The target is a prophage regulatory protein-like protein from Legionella, or possibly one domain of it, and the binder is a nanobody.

Target sequence: MTDLQEPQIYYMKDVKQLTRRSPLTLRRWWEKGKFPKPTKLHSSVLAWNAATIHRWLDENVPETNHDE

Starting nanobody, numbered sequentially rather than by an antibody scheme: QVQLQESGGGTVQPGGSLKLSCSAAPEDFEDLFGMGWFRQAPGQEREFVAGISLVRGRTYYADSVKGRFTISRDNAMNAVYLQMNSVKAEDTAVYYCAAQDRGRYPTSESDYDYWGQGTQVTVSS

In silico complex, binder last:
């Protein structure tokens, strides 16, 4: 269950901030299977399930070295 | 394949400071998930020193360097730096920059896909 203080939907603005990557890089990544694919909403707005993005971050930015 | 260019090695007195850098071509740097530094002293196995996620900027350190070394990134220069402060004799080694083309553990040598040629750091009086 998504934390009530966290959005359930992320947009390009959110994923750019979380990954520090350009939209072109993120598109290249999801086309290669290196990043979750978005859903295209009304008027071509790209969206992701926030939980999916957080799972991807956990898998690709690990908590190793016990600092977190 | 990604080519990593290391620089900044040399001789430094105990307690001194040195800054290592590692860069890649802009198109390669944008695609990397992480970069790190390993080191190998004579007669020793290569060991992890510090790493940084290029996705979130999270940093990772071996216990032996925590509080003395700082890893950072410079997106404008497509580079990662290792600031070495309060250096000790045991820091003498060849330092290798390494990079990951997808997210994996920062401390495992086998999880790095690309390696630089190494730069010598010597701590001596």
């Amino acid at each position: 269950m998504t934390d009530l203080q966290e959005p359930q939907i992320y947009y390009m603005k959110d994923v750019k901030q979380l990954t520090r990557r350009s939209p072109l890089t993120l598109r290249r990544w999801w086309e290669k299977g290196k990043f979750p694919k978005p859903t295209k909403l009304h008027s071509s707005v790209l969206a992701w399930n926030a939980a999916t993005i957080h799972r991807w971050l956990d898998e690709n930015v690990p908590e190793t070295n016990h600092d977190e | 394949q990604v080519q990593l260019q290391e620089s900044g090695g040399g001789t430094v007195q105990p307690g001194g400071s040195l800054k290592l850098s590692c860069s890649a071509a802009p198109e390669d740097f944008e695609d990397l998930f992480g970069m790190g530094w390993f080191r190998q002293a004579p007669g020793q196995e290569r060991e992890f020193v510090a790493g940084i996620s290029l996705v979130r900027g999270r940093t990772y350190y071996a216990d032996s360097v925590k509080g003395r070394f700082t890893i950072s990134r410079d997106n404008a220069m497509n580079a990662v730096y290792l600031q070495m402060n309060s250096v000790k004799a045991e820091d003498t080694a060849v330092y290798y920059c390494a990079a990951q083309d997808r997210g994996r553990y920062p401390t495992s040598e086998s999880d790095y896909d690309y390696w630089g040629q190494g730069t010598q750091v010597t701590v001596s009086s």

The site combines a basic stretch (R20, R21, R28, K34), nonpolar side chains in helices (W29, W56, L57) and an acidic C-terminal tail running from V61 to E68. At the start, the binder's CDR1 lies around target T25 and W29, CDR2 reaches from T19 to the tail, and CDR3 meets K34, P62 and T64. All structures and outcomes here come from a structure prediction model, without experimental confirmation.

The first design, G103S in CDR3, scores below the starting nanobody. The glycine only grazes target E59 and N60, yet with serine the complex cannot be placed reliably. The loop may need glycine's flexibility or small size.

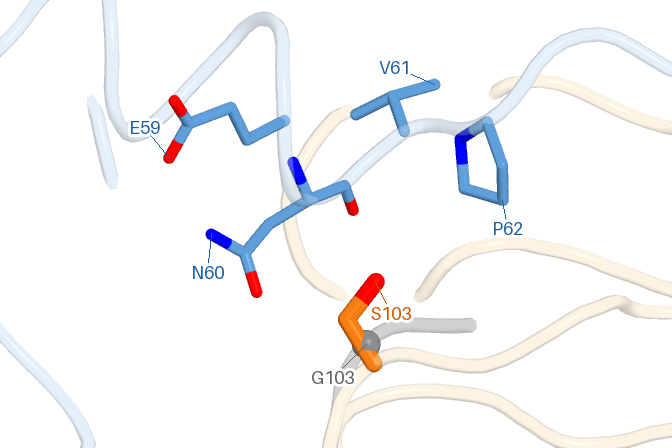
G103S near target E59 to P62, with the old side chain gray, the new one orange and target residues blue. In every panel, a dashed line is a polar contact in that particular model; the discussion ignores those that don't recur across predictions.

R102Q and P106K, both in CDR3, are expected to hurt. R102 has no lasting target contact, while P106 rests against target T64. The binding mode becomes uncertain, perhaps because the loop loses a rigid proline, though either mutation could be responsible.

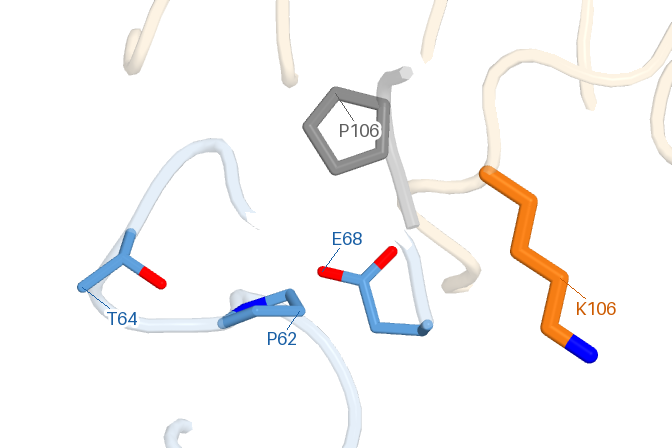
P106K with target P62, T64 and E68.

With F33H in CDR1 and L54D in CDR2, predicted affinity falls. F33 sits against target W29, K34, W56 and N60, and L54 has a backbone hydrogen bond to R21. Both replacements are more polar, which may suit the tryptophan patch badly, and no dependable complex emerges.

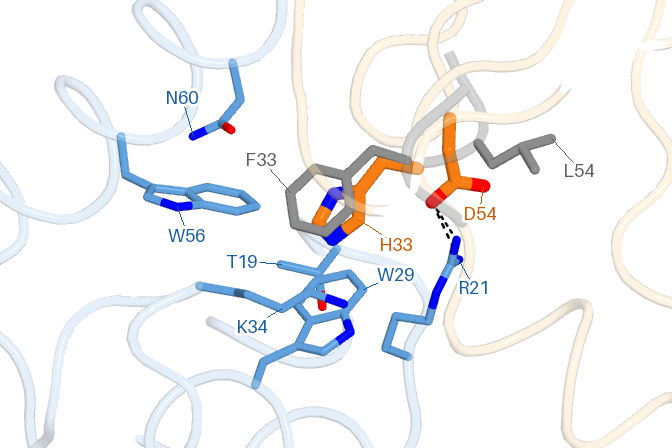
F33H and L54D with target R21, W29, K34 and W56.

F29I with F33L, in CDR1, gives a poorer predicted binder. F29 only brushes target R21, so losing the F33 ring beside the tryptophans is the likelier cause, but the pair has no trustworthy pose to confirm it.

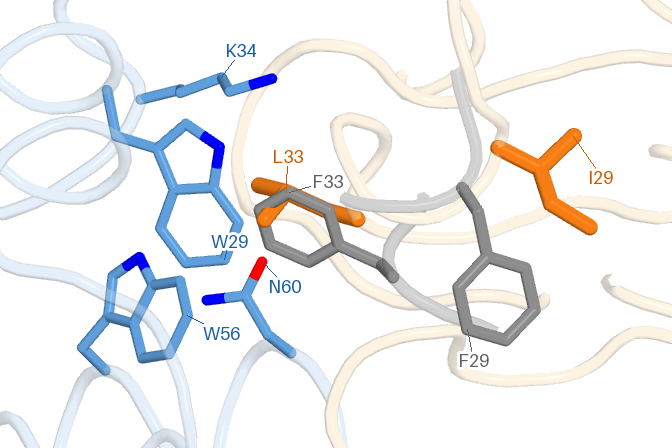
F33L and F29I with target W29, K34, W56 and N60.

The modelled interface deteriorates sharply with V55Q and R56I in CDR2. V55 nestles against target T19, W56 and V61, while R56 lies along L57 and V61 and has a backbone hydrogen bond to R20. The mutant docks unreliably, plausibly because a polar amide fits the valine's nonpolar niche poorly.

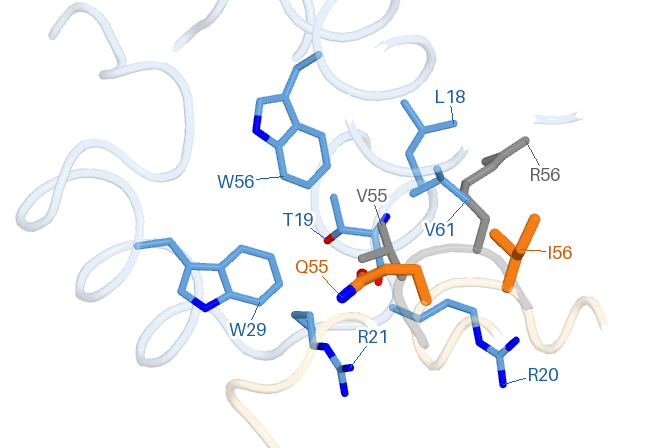
V55Q and R56I with target T19, R20, W56 and V61.

F33S alone scores below the start. Serine is too small to cover target W29 and W56 as phenylalanine does, and the pose becomes doubtful. This single mutation shows that position 33 matters, probably for the surface it buries.

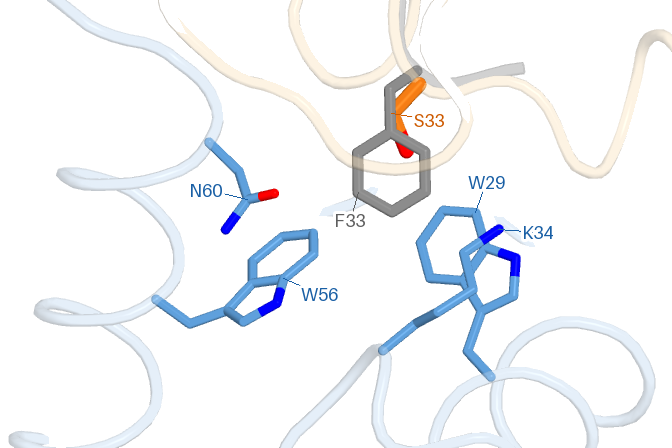
F33S with target W29, K34, W56 and N60.

E30R in CDR1 with R58Y in CDR2 raises predicted affinity, and this design becomes the running best. R30 keeps the backbone hydrogen bond to target R21, now engages T25 through a backbone bond and lies against R28 despite their like charges. Y58 gives up arginine's salt bridges to E63 and E68 and lays its ring against V61, E63 and H66. Nearby, binder D31 gains a hydrogen bond to target T25, and V55 reaches W29. Improved packing may outweigh the less favorable charges, though neither mutation can take sole credit.

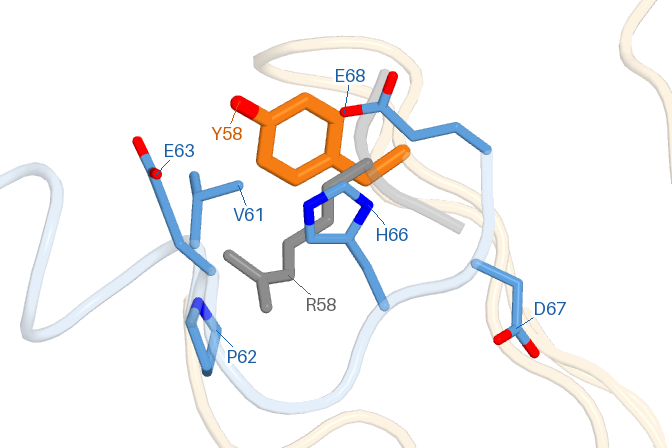
R58Y with target V61, E63, H66 and E68.

Y58L is expected to hurt badly. The tyrosine spans target V61, E63 and H66, whereas leucine leaves no convincing complex. Hydrophobicity alone seems insufficient: this partly polar surface may need a longer side chain with a polar tip, which both tyrosine and arginine have.

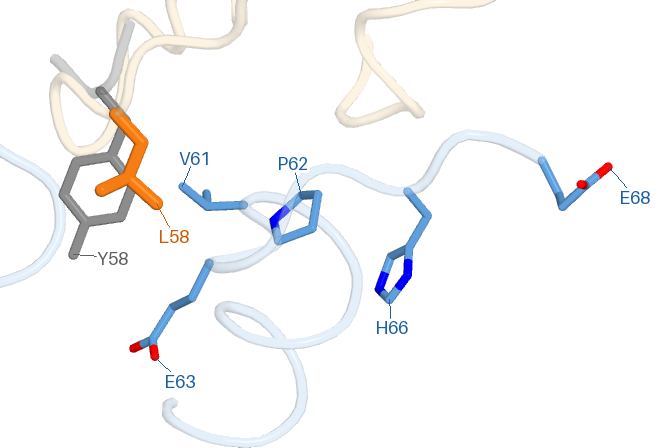
Y58L with target V61, E63 and H66.

L54F improves the modelled interface and is carried forward. The leucine's backbone hydrogen bond to target R21 disappears, and the phenylalanine only skims T19, R20 and R21. However, binder R56 gains a main-chain hydrogen bond with target T19, so the benefit may come from how CDR2 is seated.

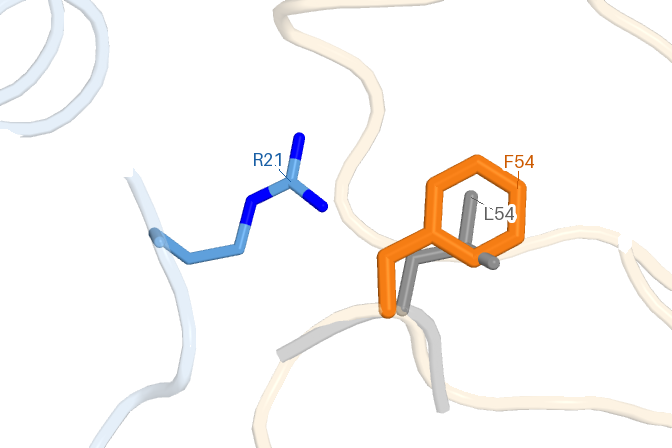
L54F beside target R21.

D101W and G103H in CDR3 make a much poorer predicted binder. In the running best, D101 holds target K34 by a salt bridge and a backbone hydrogen bond, and G103 has a backbone bond to N60. Removing the charge and adding bulk could each explain why the mutant finds no clear placement.

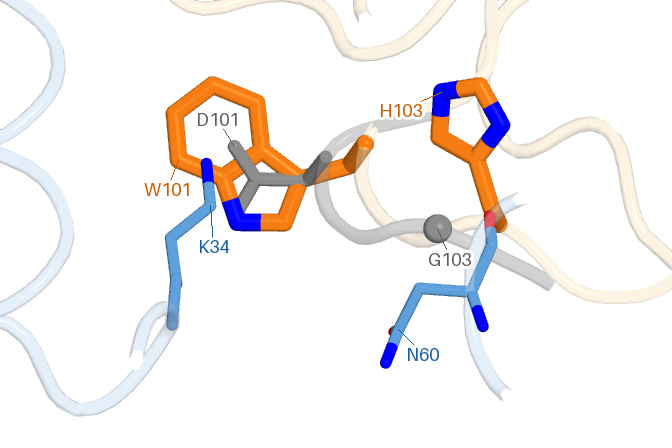
G103H and D101W with target K34 and N60.

F33M with Y60F in CDR2 scores below the running best. Methionine still covers target W29, K34 and W56, although the bonds from binder R30 and D31 to T25 are lost. Y60 hydrogen-bonds to the backbone of target P62 and lies against N65 and H66, while F60, lacking the hydroxyl, hardly reaches P62. That suggests the hydroxyl holds the tail, but F33M may share the cost.

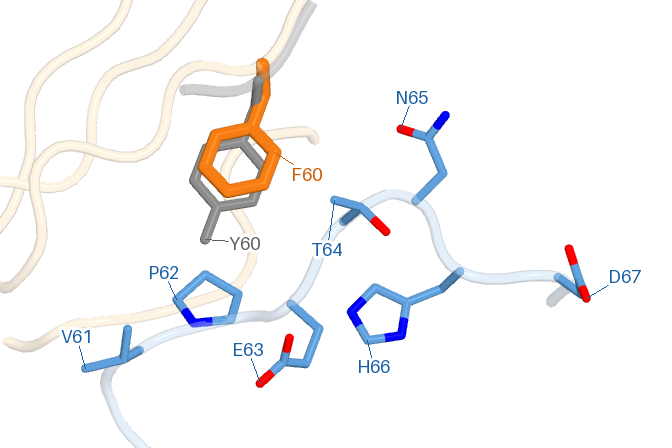
Y60F with target P62, N65 and H66.

Predicted affinity falls with L32F in CDR1. Both side chains make only marginal contact with target R21 and W29. Binder D31 loses its hydrogen bond to T25, hinting at an indirect effect on the loop.

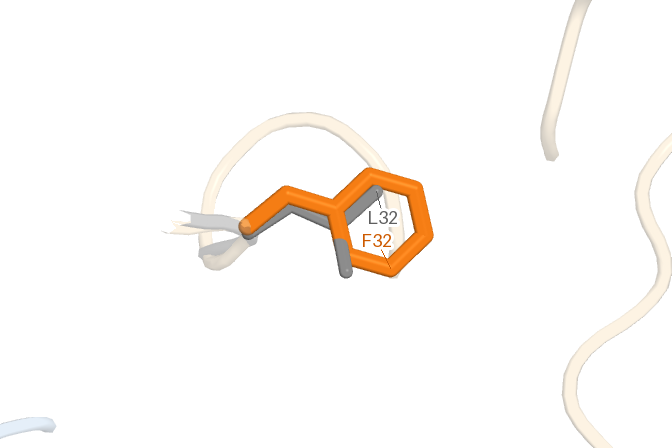
L32F, with no target residue close enough to be drawn.

F54Y makes the modelled interface deteriorate markedly. Tyrosine presses against target R21 more than phenylalanine does, but binder D31 again loses its bond to T25. The added hydroxyl may shift the loops, though the contacts do not explain so large a drop.

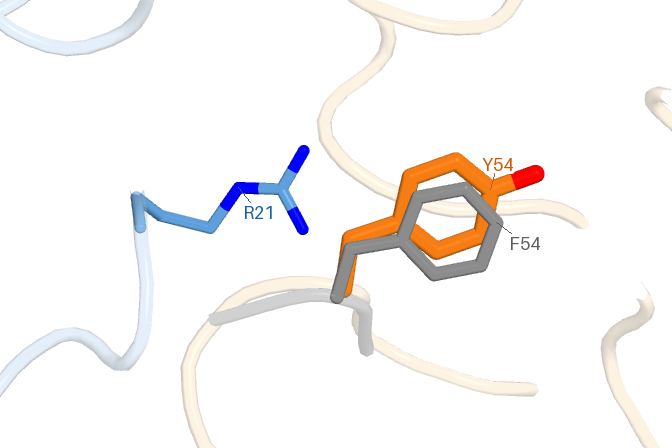
F54Y beside target R21.

R104G in CDR3 yields a better predicted binder and the new running best. The arginine makes little contact with target N60 and P62. Glycine takes over the backbone hydrogen bond to N60 from G103, and binder Y60 now also leans on target P62. Shedding a long, little-used side chain may let the loop settle.

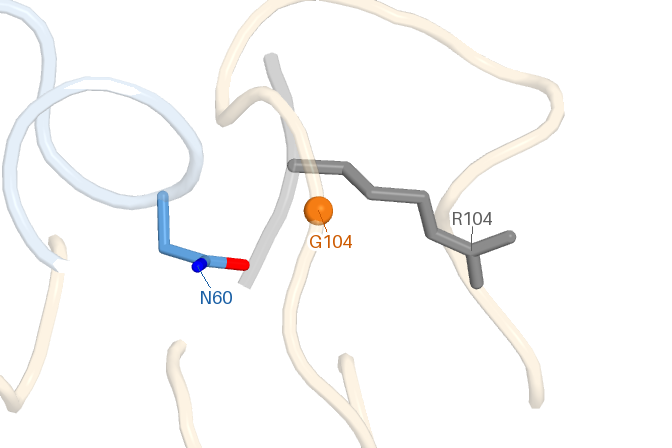
R104G beside target N60.

R56Y with G103D scores far below the running best. R56 now has backbone bonds with target T19 and R20, touches V61 and forms a salt bridge with E63. Tyrosine cannot keep that charge pair, and aspartate replaces a glycine near the acidic E59. Either could underlie the uncertain pose.

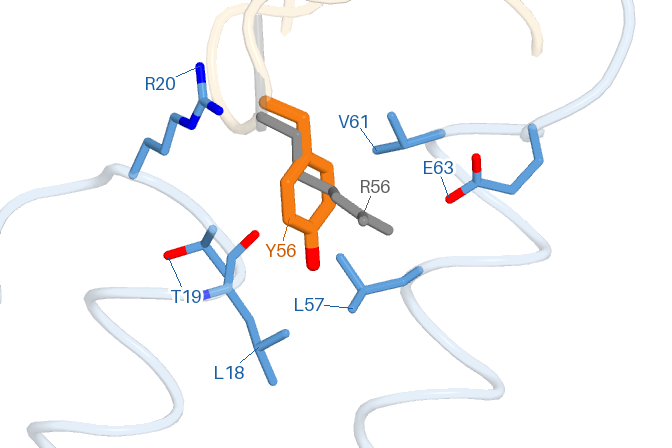
R56Y laid onto the earlier design's pose, with target T19, R20, V61 and E63.

Y105L in CDR3 leaves predicted affinity about the same and is not kept. Leucine rests on target P62 just as tyrosine does, so this contact apparently needs no aromatic ring.

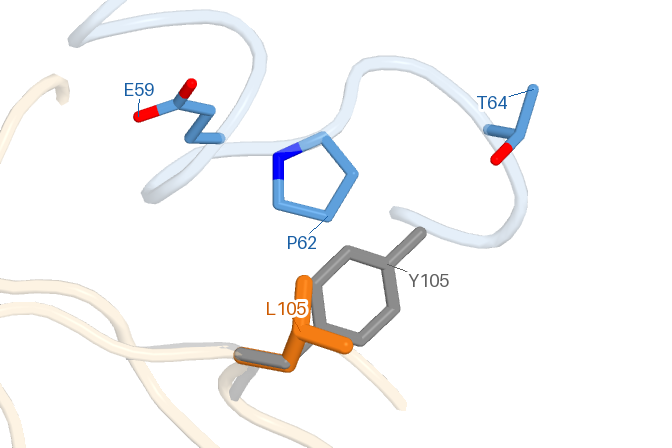
Y105L with target E59, P62 and T64.

Combining L32F with Y105L improves the modelled interface, and both are carried forward. F32 remains peripheral to target R21 and W29, and L105 stays on P62. Framework Y61 gains a backbone hydrogen bond to target D67, while binder R56 slips off V61. L32F was unfavorable before R104G, and Y105L is neutral alone, so the gain seems to depend on context. The local contacts do not explain it.

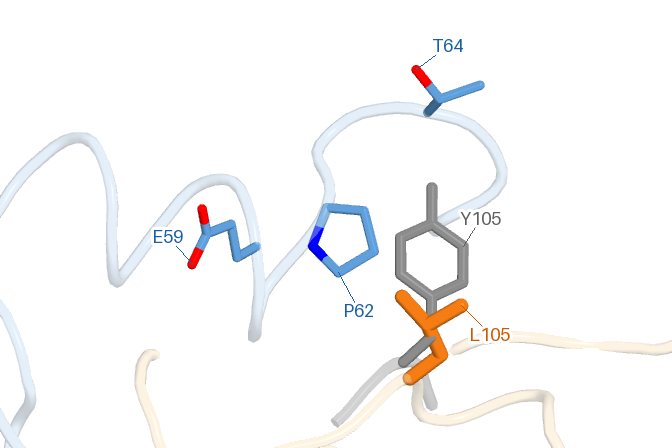
Y105L with target E59, P62 and T64, in the design that also carries L32F.

Predicted affinity falls steeply with D31W and F54D. D31 forms a salt bridge with target R28, a hydrogen bond to T25 and a backbone bond to W29, while F54 is at the edge of the interface. Tryptophan cannot reproduce the aspartate's side-chain bonds, a plausible reason the complex is no longer well defined, though F54D may contribute.

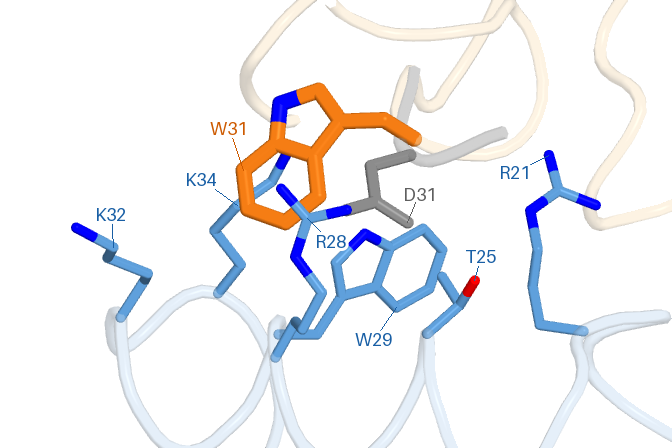
D31W with target T25, R28 and W29.

R56E is expected to hurt considerably. The main-chain bond with target T19 gives way to a backbone bond to R20 and contact with V61. Binder V55 comes away from target W29 and W56, and Y58 from V61. A negative charge near target E63 may push CDR2 out of position.

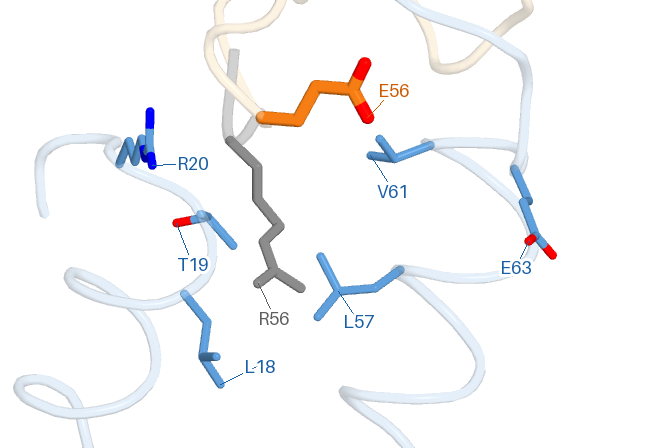
R56E with target T19, R20, V61 and E63.

The best design overall carries E30R, L32F, L54F, R58Y, R104G and Y105L. It is a far better predicted binder than the start, with a confidently modelled interface.

Its sequence: QVQLQESGGGTVQPGGSLKLSCSAAPEDFRDFFGMGWFRQAPGQEREFVAGISFVRGYTYYADSVKGRFTISRDNAMNAVYLQMNSVKAEDTAVYYCAAQDRGGLPTSESDYDYWGQGTQVTVSS

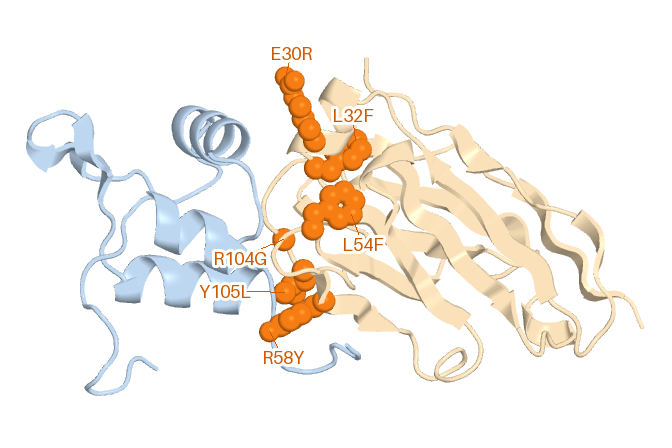
The final complex, with the target pale blue, the binder pale orange and side chains that differ from the start as orange spheres.

The predictions favor a binder that covers target W29 and W56 with nonpolar side chains, phenylalanine at 33 and valine at 55. Around that core, aspartates at 31 and 101 pair with target R28 and K34, and arginine at 56 bonds to T19 through its backbone. The tail is held by tyrosines at 58 and 60, by L105 and P106 on target P62, and by binder T59, Y61 and K66 at target D67. Glycines suit 103 and 104, beside target N60, and phenylalanine suits 54.

The models argue against serine at 33 or 103, leucine at 58, tyrosine at 54 and glutamate at 56. The case for keeping 31, 55, 60, 101 and 106 is less direct, resting on contacts and paired mutations. Charge matching alone is a poor guide, since the favored design places R30 beside target R28 and gives up the salt bridges at 58.